Substitutions in an antibody Fv against a bacterial DUF721 protein

The target is a bacterial DUF721 domain-containing protein: MEPIAEIIRRVLSRKGLEKGIKEAEVLGKWPQIAGTVLANHAEAVAIEKGILFLRVMDSAWRNELSLLSEELIKKINDDFGEKRVNRIHLI

The starting Fv, numbered sequentially along each chain: VH: QVQLQQSGAELARPGASVKLSCKASGYTENDRLMNWVKQRTGQGLEWIGEINIRVGLVYYNEKFKGKATLTADKSSSTAYMQLSSLTSEDSAVYFCTRTPLDDKGRPIGFAYWGQGTLVTVSA VL: QAVVTQESALTTSPGETVTLTCRSSTGAVTDRYYVNWVQEKPDHLFTGLIGGKFDRVPGVPARFSGSLIGDKAALTITGAQTEDEAIYFCALVGLFYPVFGGGTKLTVL

Modelled complex:
């Protein structure tokens, strides 16, 4: 007899795992989406509720990324074929 | 083996434009980064820019903004570079170079190179 | 503007170990940058050697290795061969944008 609590945990774990996998895909693909130059100046450190957190290495690129945020969001989502990111936050 | 086939030599007059191409063969879905590099006779290498051929995201060397325009045709895995308002300073060999990914998905920089395209600008 | 400086020429012999260096005018080359090494043979035959975090491009012989030595990037050829005679460029990708050094002509006698 299978405990109901274990069935529920398995279901919830699968839903949480799927969400975490999709977020991890964005972080893992950041260098190939952004390109070598941008990836060397901004590190994708986390994604939470569609907000991509980038750690920026210098002020010149911070200004550049600020101006390109909407275009970059579109490029990321187009690469995945679905909306994965809705906002970029620069750290 | 990845191969990059570049278009043939160009002879142009000052003020004209030329469009160079670079087609990748042995293409994989994961490798999208293409760089362009300039080499003038007796001089070193200058990085022009990088394009992600899948989505068209481009980054330029400031020196080449307004001179070079990078585009791509994702369906044919072909990258293009247009040089505008040509002067004698644009006479050079131009290379495309591809940035593949390693086993962990990280870019490996300037790994594979095309054969180069000679551009000659003369009156 | 960043300037990337390399030795203009070096001479070695078959079987010897030789090290080429790559220096930035903007400061020390650190491990937060991707350092690339590229080989040029006649006629405009370019081959990538080292990229990423000092990873060899697939098919590059193991005698080629990249590292940091002090404040510079380095390419070491352990047991140089006559076919290694070439011009070697470094590129520092961790600057505002990639900058190539002037190249080192390596002669193997």

Structures and outcomes alike are computational: a prediction, not an assay, decides each comparison.

Trial 1. With light-chain L95I and F96Y in CDR-L3, the predicted interface is likely better than that of the starting design. I95 gives up a backbone hydrogen bond to target H41, and Y96 keeps target A60 but leaves W61. Elsewhere, heavy-chain V55 reaches target D78 and light-chain V93 meets target N40, which may outweigh those losses. This variant becomes the current lead.

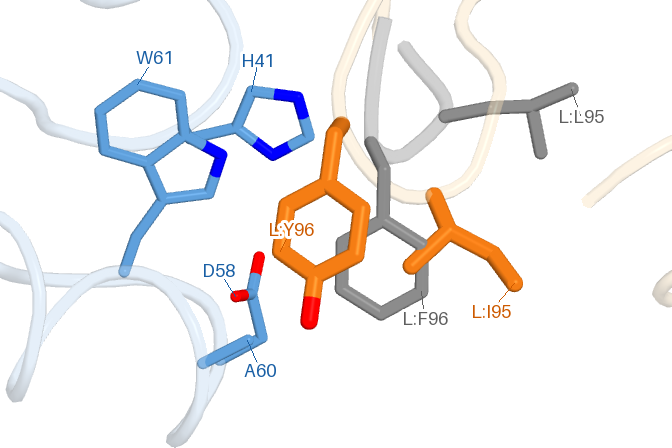
Light-chain L95I and F96Y near target H41, A60 and W61, with old side chains gray, new ones orange and target residues blue. These views use one predicted model apiece and draw its polar contacts as dashes; the discussion ignores those that don't recur across predictions.

Trial 2. Provided heavy-chain R32F (CDR-H1) and R54E (CDR-H2) are present, the binder's hold is predicted to loosen sharply, and no reliable pose emerges. Both arginines form salt bridges with target D79 in the current lead. Removing them and placing a glutamate near that aspartate plausibly turns attraction into repulsion.

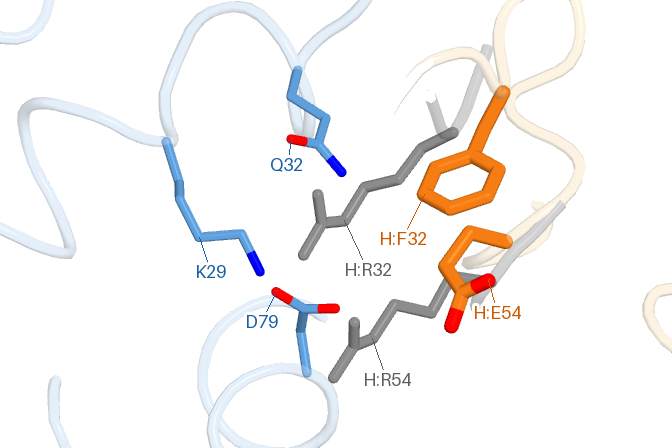
Heavy-chain R32F and R54E with target K29, Q32 and D79.

Trial 3. In the modelled complex, the variant with heavy-chain D31N (CDR-H1), V55I and L57F (both CDR-H2) binds more favorably than the current lead. L57 touches target A34 and K75, whereas F57 spreads across the helical residues L38, L68, E71, L72 and K75. An aromatic ring probably suits this leucine-rich patch, though its effect is not isolated. I55 picks up target I33, position 31 makes no lasting contact, and heavy-chain Y59 gains a hydrogen bond to target E64. All three substitutions are carried forward.

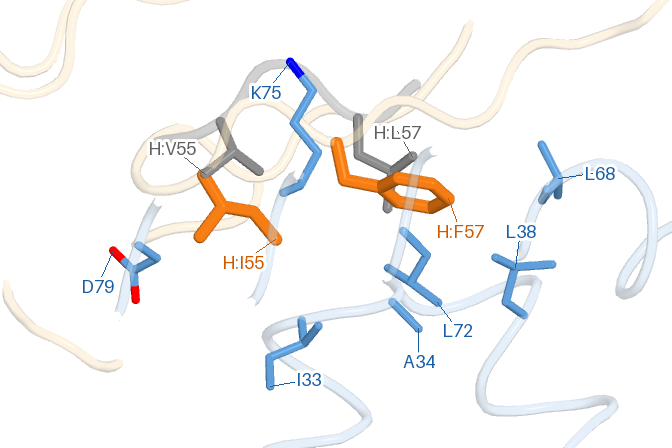
Heavy-chain V55I and L57F with target I33, L38, L68, L72 and K75.

Trial 4. Given heavy-chain P107R (CDR-H3) and light-chain G94R (CDR-L3), expected binding is greatly diminished. P107 rests against target T36, and G94 grazes target N40 and H41. The variant cannot be placed with confidence, perhaps because long, charged side chains do not fit these compact sites.

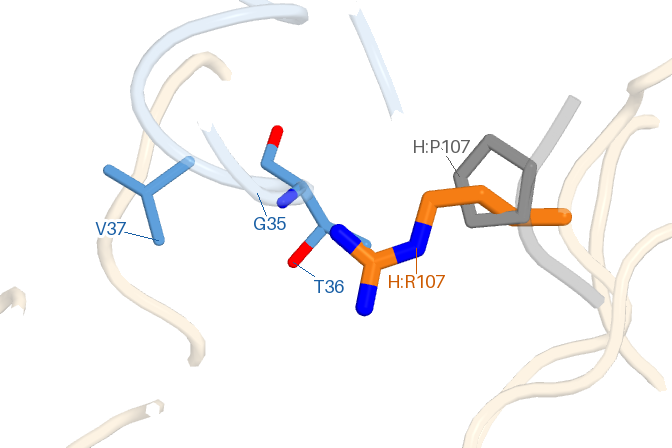
Heavy-chain P107R, laid onto the earlier pose, with target G35, T36 and V37.

Trial 5. The binder with heavy-chain F57I and light-chain Y97W (CDR-L3) is predicted to bind less avidly than the current lead. I57 keeps target L72 and K75 and adds I33, but loses L38, L68 and E71. W97 gives up target V37, and heavy-chain Y59 loses its hydrogen bond to target E64. Reduced hydrophobic coverage is a likely cause.

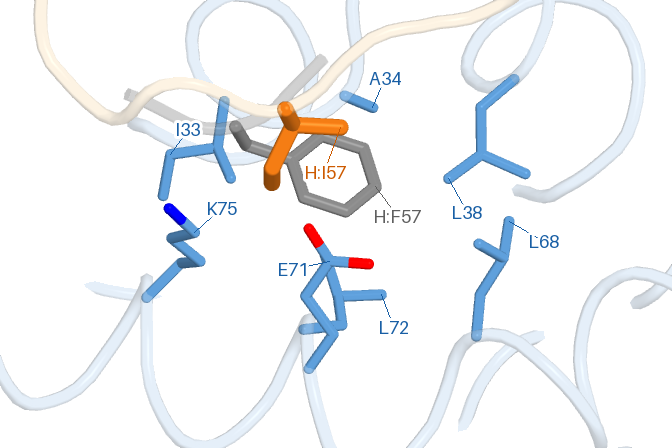
Heavy-chain F57I with target I33, L38, L68, L72 and K75.

Trial 6. With heavy-chain R54K and light-chain R32L (CDR-L1), the predicted interface is likely worse than that of the current lead. K54 preserves the salt bridge to target D79, while L32 loses the one to target D58 and only brushes N40. This points tentatively to the light-chain substitution.

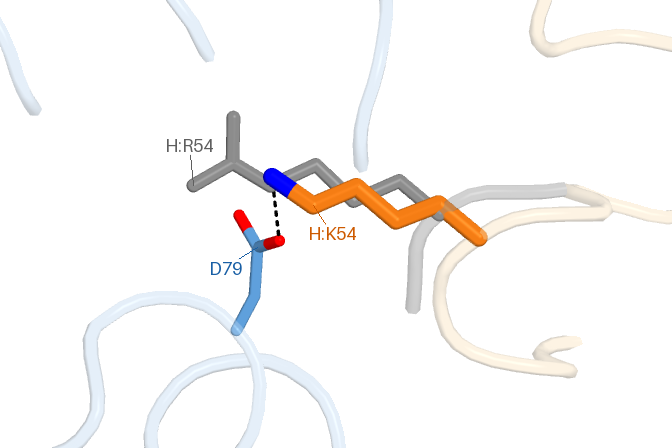
Heavy-chain R54K beside target D79.

Trial 7. Provided heavy-chain N30H (CDR-H1), F57K and Y59K (CDR-H2) are present, the modelled hold loosens greatly, leaving no dependable pose. N30 only skims target Q32, but F57 covers the leucine-rich patch and Y59 lies against target V37, L38, W61, E64 and L68. Burying lysines on this largely nonpolar surface is probably costly.

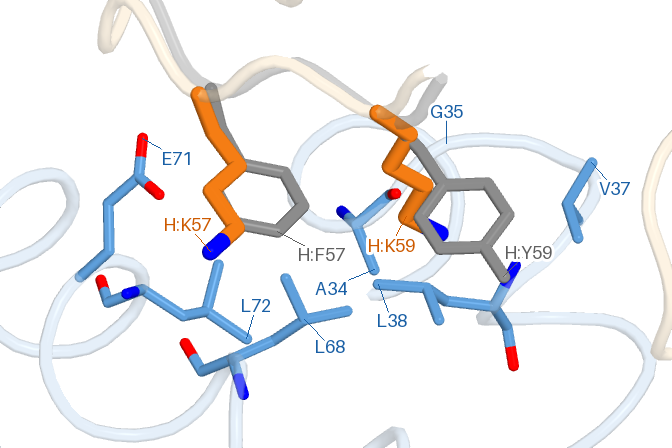
Heavy-chain F57K and Y59K, laid onto the earlier pose, with target V37, L38, L68 and L72.

Trial 8. In the modelled complex, the heavy-chain R32K and Y59N variant binds far less favorably than the current lead. Its placement is uncertain. Lysine keeps the charge of R32 but may miss its hydrogen bond to target Q32, and asparagine seems too small to replace the tyrosine's broad packing and reach to target E64.

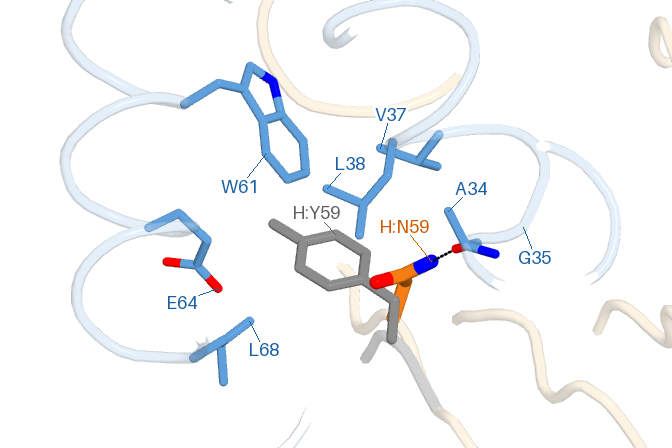
Heavy-chain Y59N with target V37, L38, W61, E64 and L68.

Trial 9. Given heavy-chain E29S (CDR-H1) and F57L, expected binding is much diminished. S29 loses the salt bridge to target K29, L57 makes only glancing contacts, and heavy-chain Y59 again loses its hydrogen bond to target E64. Together with trial 5, this suggests that the F57 ring both fills the patch and helps position Y59.

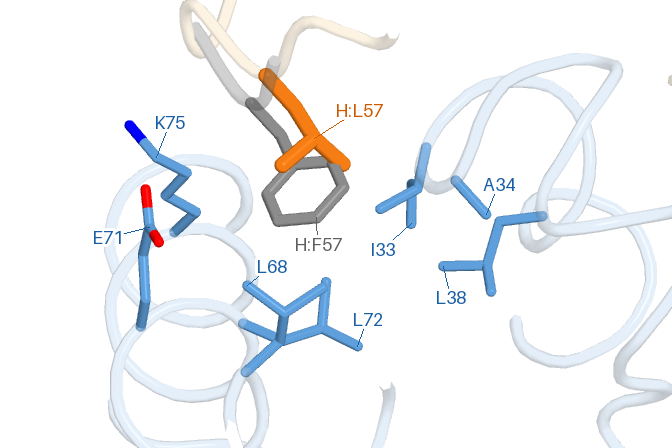
Heavy-chain F57L with target I33, A34, L38, L72 and K75.

Trial 10. The binder with heavy-chain N52L (CDR-H2) and light-chain R32Y is predicted to bind far less avidly than the current lead. No trustworthy pose results. A leucine side chain cannot reproduce the hydrogen bond from N52 to the backbone of target Q32, and tyrosine cannot form the salt bridge to target D58. Either change could be responsible.

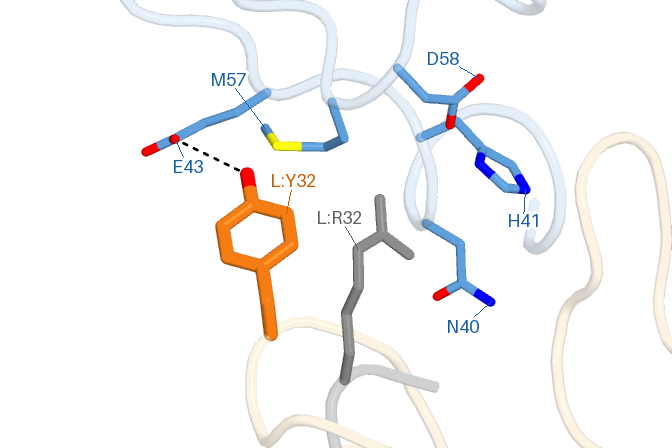
Light-chain R32Y with target N40, H41, M57 and D58.

Trial 11. With heavy-chain E50N, N52E and F57V, all in CDR-H2, the predicted interface is likely far worse than that of the current lead. E50 ordinarily contacts target G35 and hydrogen-bonds to both the backbone and side chain of T36. The variant's pose is unresolved, but it probably disturbs these bonds, the N52 bond and the F57 packing at once.

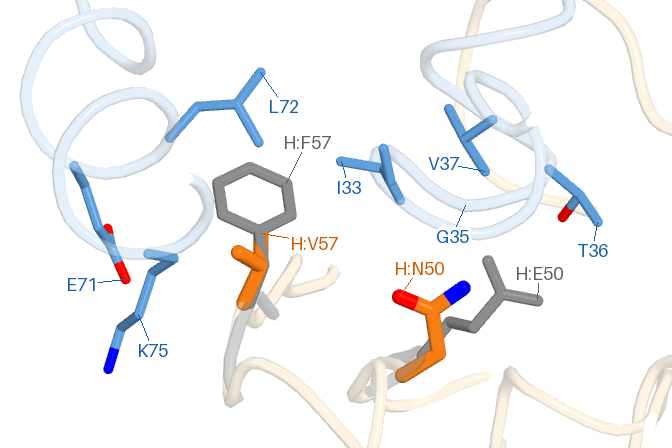
Heavy-chain E50N and F57V, laid onto the earlier pose, with target G35, T36, L72 and K75.

Trial 12. Provided heavy-chain R54K and L101V (CDR-H3) are present, the binder's hold is predicted to tighten. K54 still pairs with target D79, and V101 still touches target Q32. Light-chain R32 loses its salt bridge to target D58 and light-chain Y96 leaves target W61, so the contacts do not explain the gain. Both substitutions are kept. R54K also appears in trial 6, showing that a substitution cannot be judged from one combination.

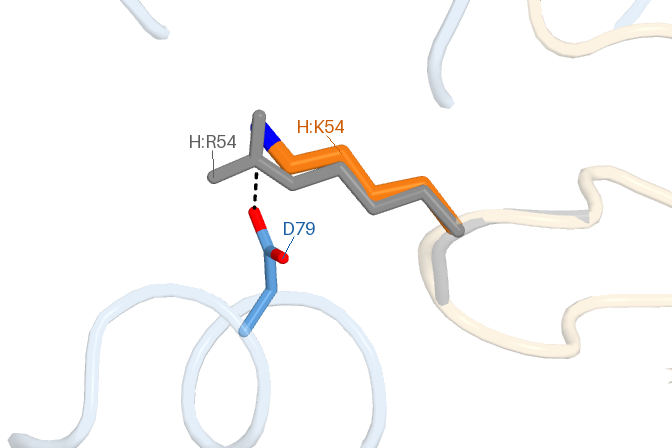
Heavy-chain R54K beside target D79.

Trial 13. In the modelled complex, the variant with heavy-chain I55A and light-chain R32Y binds far less favorably than the current lead. A55 still meets target K75 and D79, while Y32 keeps a hydrogen bond to the backbone of target N40 and adds M57. Heavy-chain Y59, however, loses target L68 and its hydrogen bond to E64. That indirect change may contribute, but the contacts account poorly for so large a drop.

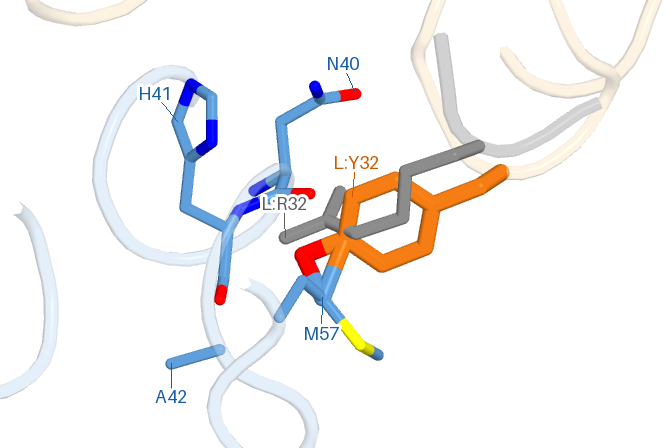
Light-chain R32Y, with the old binder laid onto the new pose, near target N40, H41 and M57.

Trial 14. Given heavy-chain G105P (CDR-H3) and light-chain Y34M (CDR-L1), expected binding is diminished. M34 sits more firmly against target N40 than the tyrosine does, but P105 loses a faint contact with target P31 and heavy-chain V101 leaves target Q32. Proline may bend the loop unfavorably here.

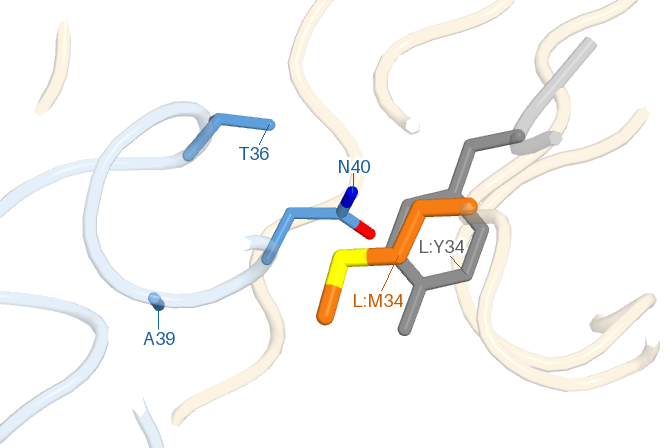
Light-chain Y34M with target T36, A39 and N40.

Trial 15. The binder with heavy-chain N52S and light-chain G94R and Y97V is predicted to bind much less avidly than the current lead. In that lead, N52 hydrogen-bonds to the backbone of target Q32 and I33, the G94 backbone bonds to target H41, and Y97 grazes target V37. The variant has no reliable pose; serine may be too short and arginine too bulky.

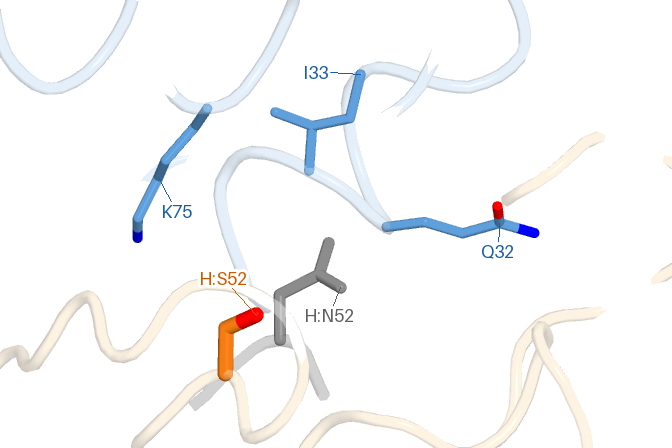
Heavy-chain N52S with target Q32, I33 and K75.

Trial 16. With heavy-chain R106I and G109P in CDR-H3, the predicted interface is likely better than that of the current lead. Position 106 has no lasting contact either way, but P109, unlike the glycine, rests against target T36 and may stiffen the loop usefully. Heavy-chain E29 also regains its salt bridge to target K29, although heavy-chain Y59 leaves target L38. Both substitutions are kept.

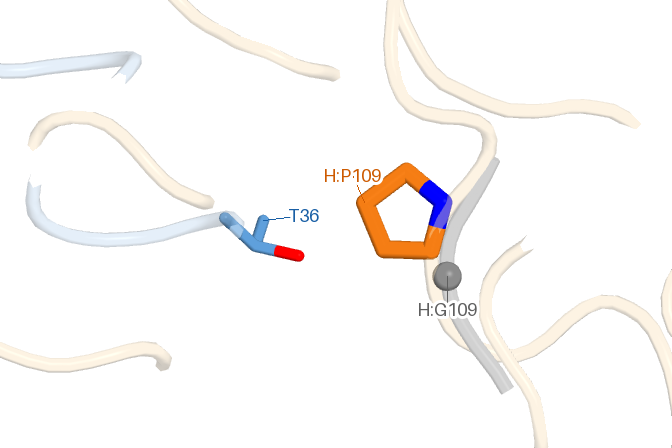
Heavy-chain G109P beside target T36.

The best design overall comes from trial 16: VH: QVQLQQSGAELARPGASVKLSCKASGYTENNRLMNWVKQRTGQGLEWIGEINIKIGFVYYNEKFKGKATLTADKSSSTAYMQLSSLTSEDSAVYFCTRTPVDDKGIPIPFAYWGQGTLVTVSA VL: QAVVTQESALTTSPGETVTLTCRSSTGAVTDRYYVNWVQEKPDHLFTGLIGGKFDRVPGVPARFSGSLIGDKAALTITGAQTEDEAIYFCALVGIYYPVFGGGTKLTVL

It carries heavy-chain D31N, R54K, V55I, L57F, L101V, R106I and G109P, with light-chain L95I and F96Y. Its predicted binding is far better than that of the starting design, with moderate confidence in the modelled interface.

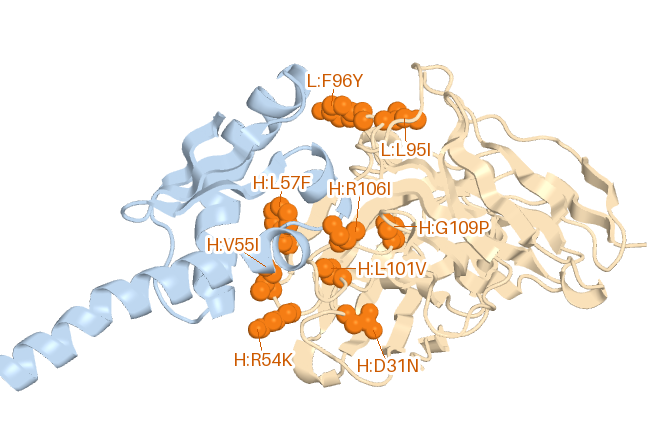
The final complex, with the target pale blue, the binder pale orange and side chains that differ from the start as orange spheres.

Because every trial combines substitutions, preferences at single positions are inferences. The predictions favor an interface built on CDR-H2, with aromatic heavy-chain F57 and Y59 covering the target's nonpolar surface at V37, L38, W61, L68 and L72. Around them, they favor hydrogen bonds from heavy-chain E50 and N52 to target T36, Q32 and I33, plus positive charges at heavy-chain 32 and 54 and a branched hydrophobe at 55, all near target D79. Compact residues suit heavy-chain 107 and 109 and light-chain 94, and arginine suits light-chain 32, near target N40 and M57.

The predictions disfavor smaller or charged replacements for heavy-chain F57 and Y59, an acid at heavy-chain 54, arginine at heavy-chain 107 or light-chain 94, and every replacement tried for heavy-chain N52 or light-chain R32.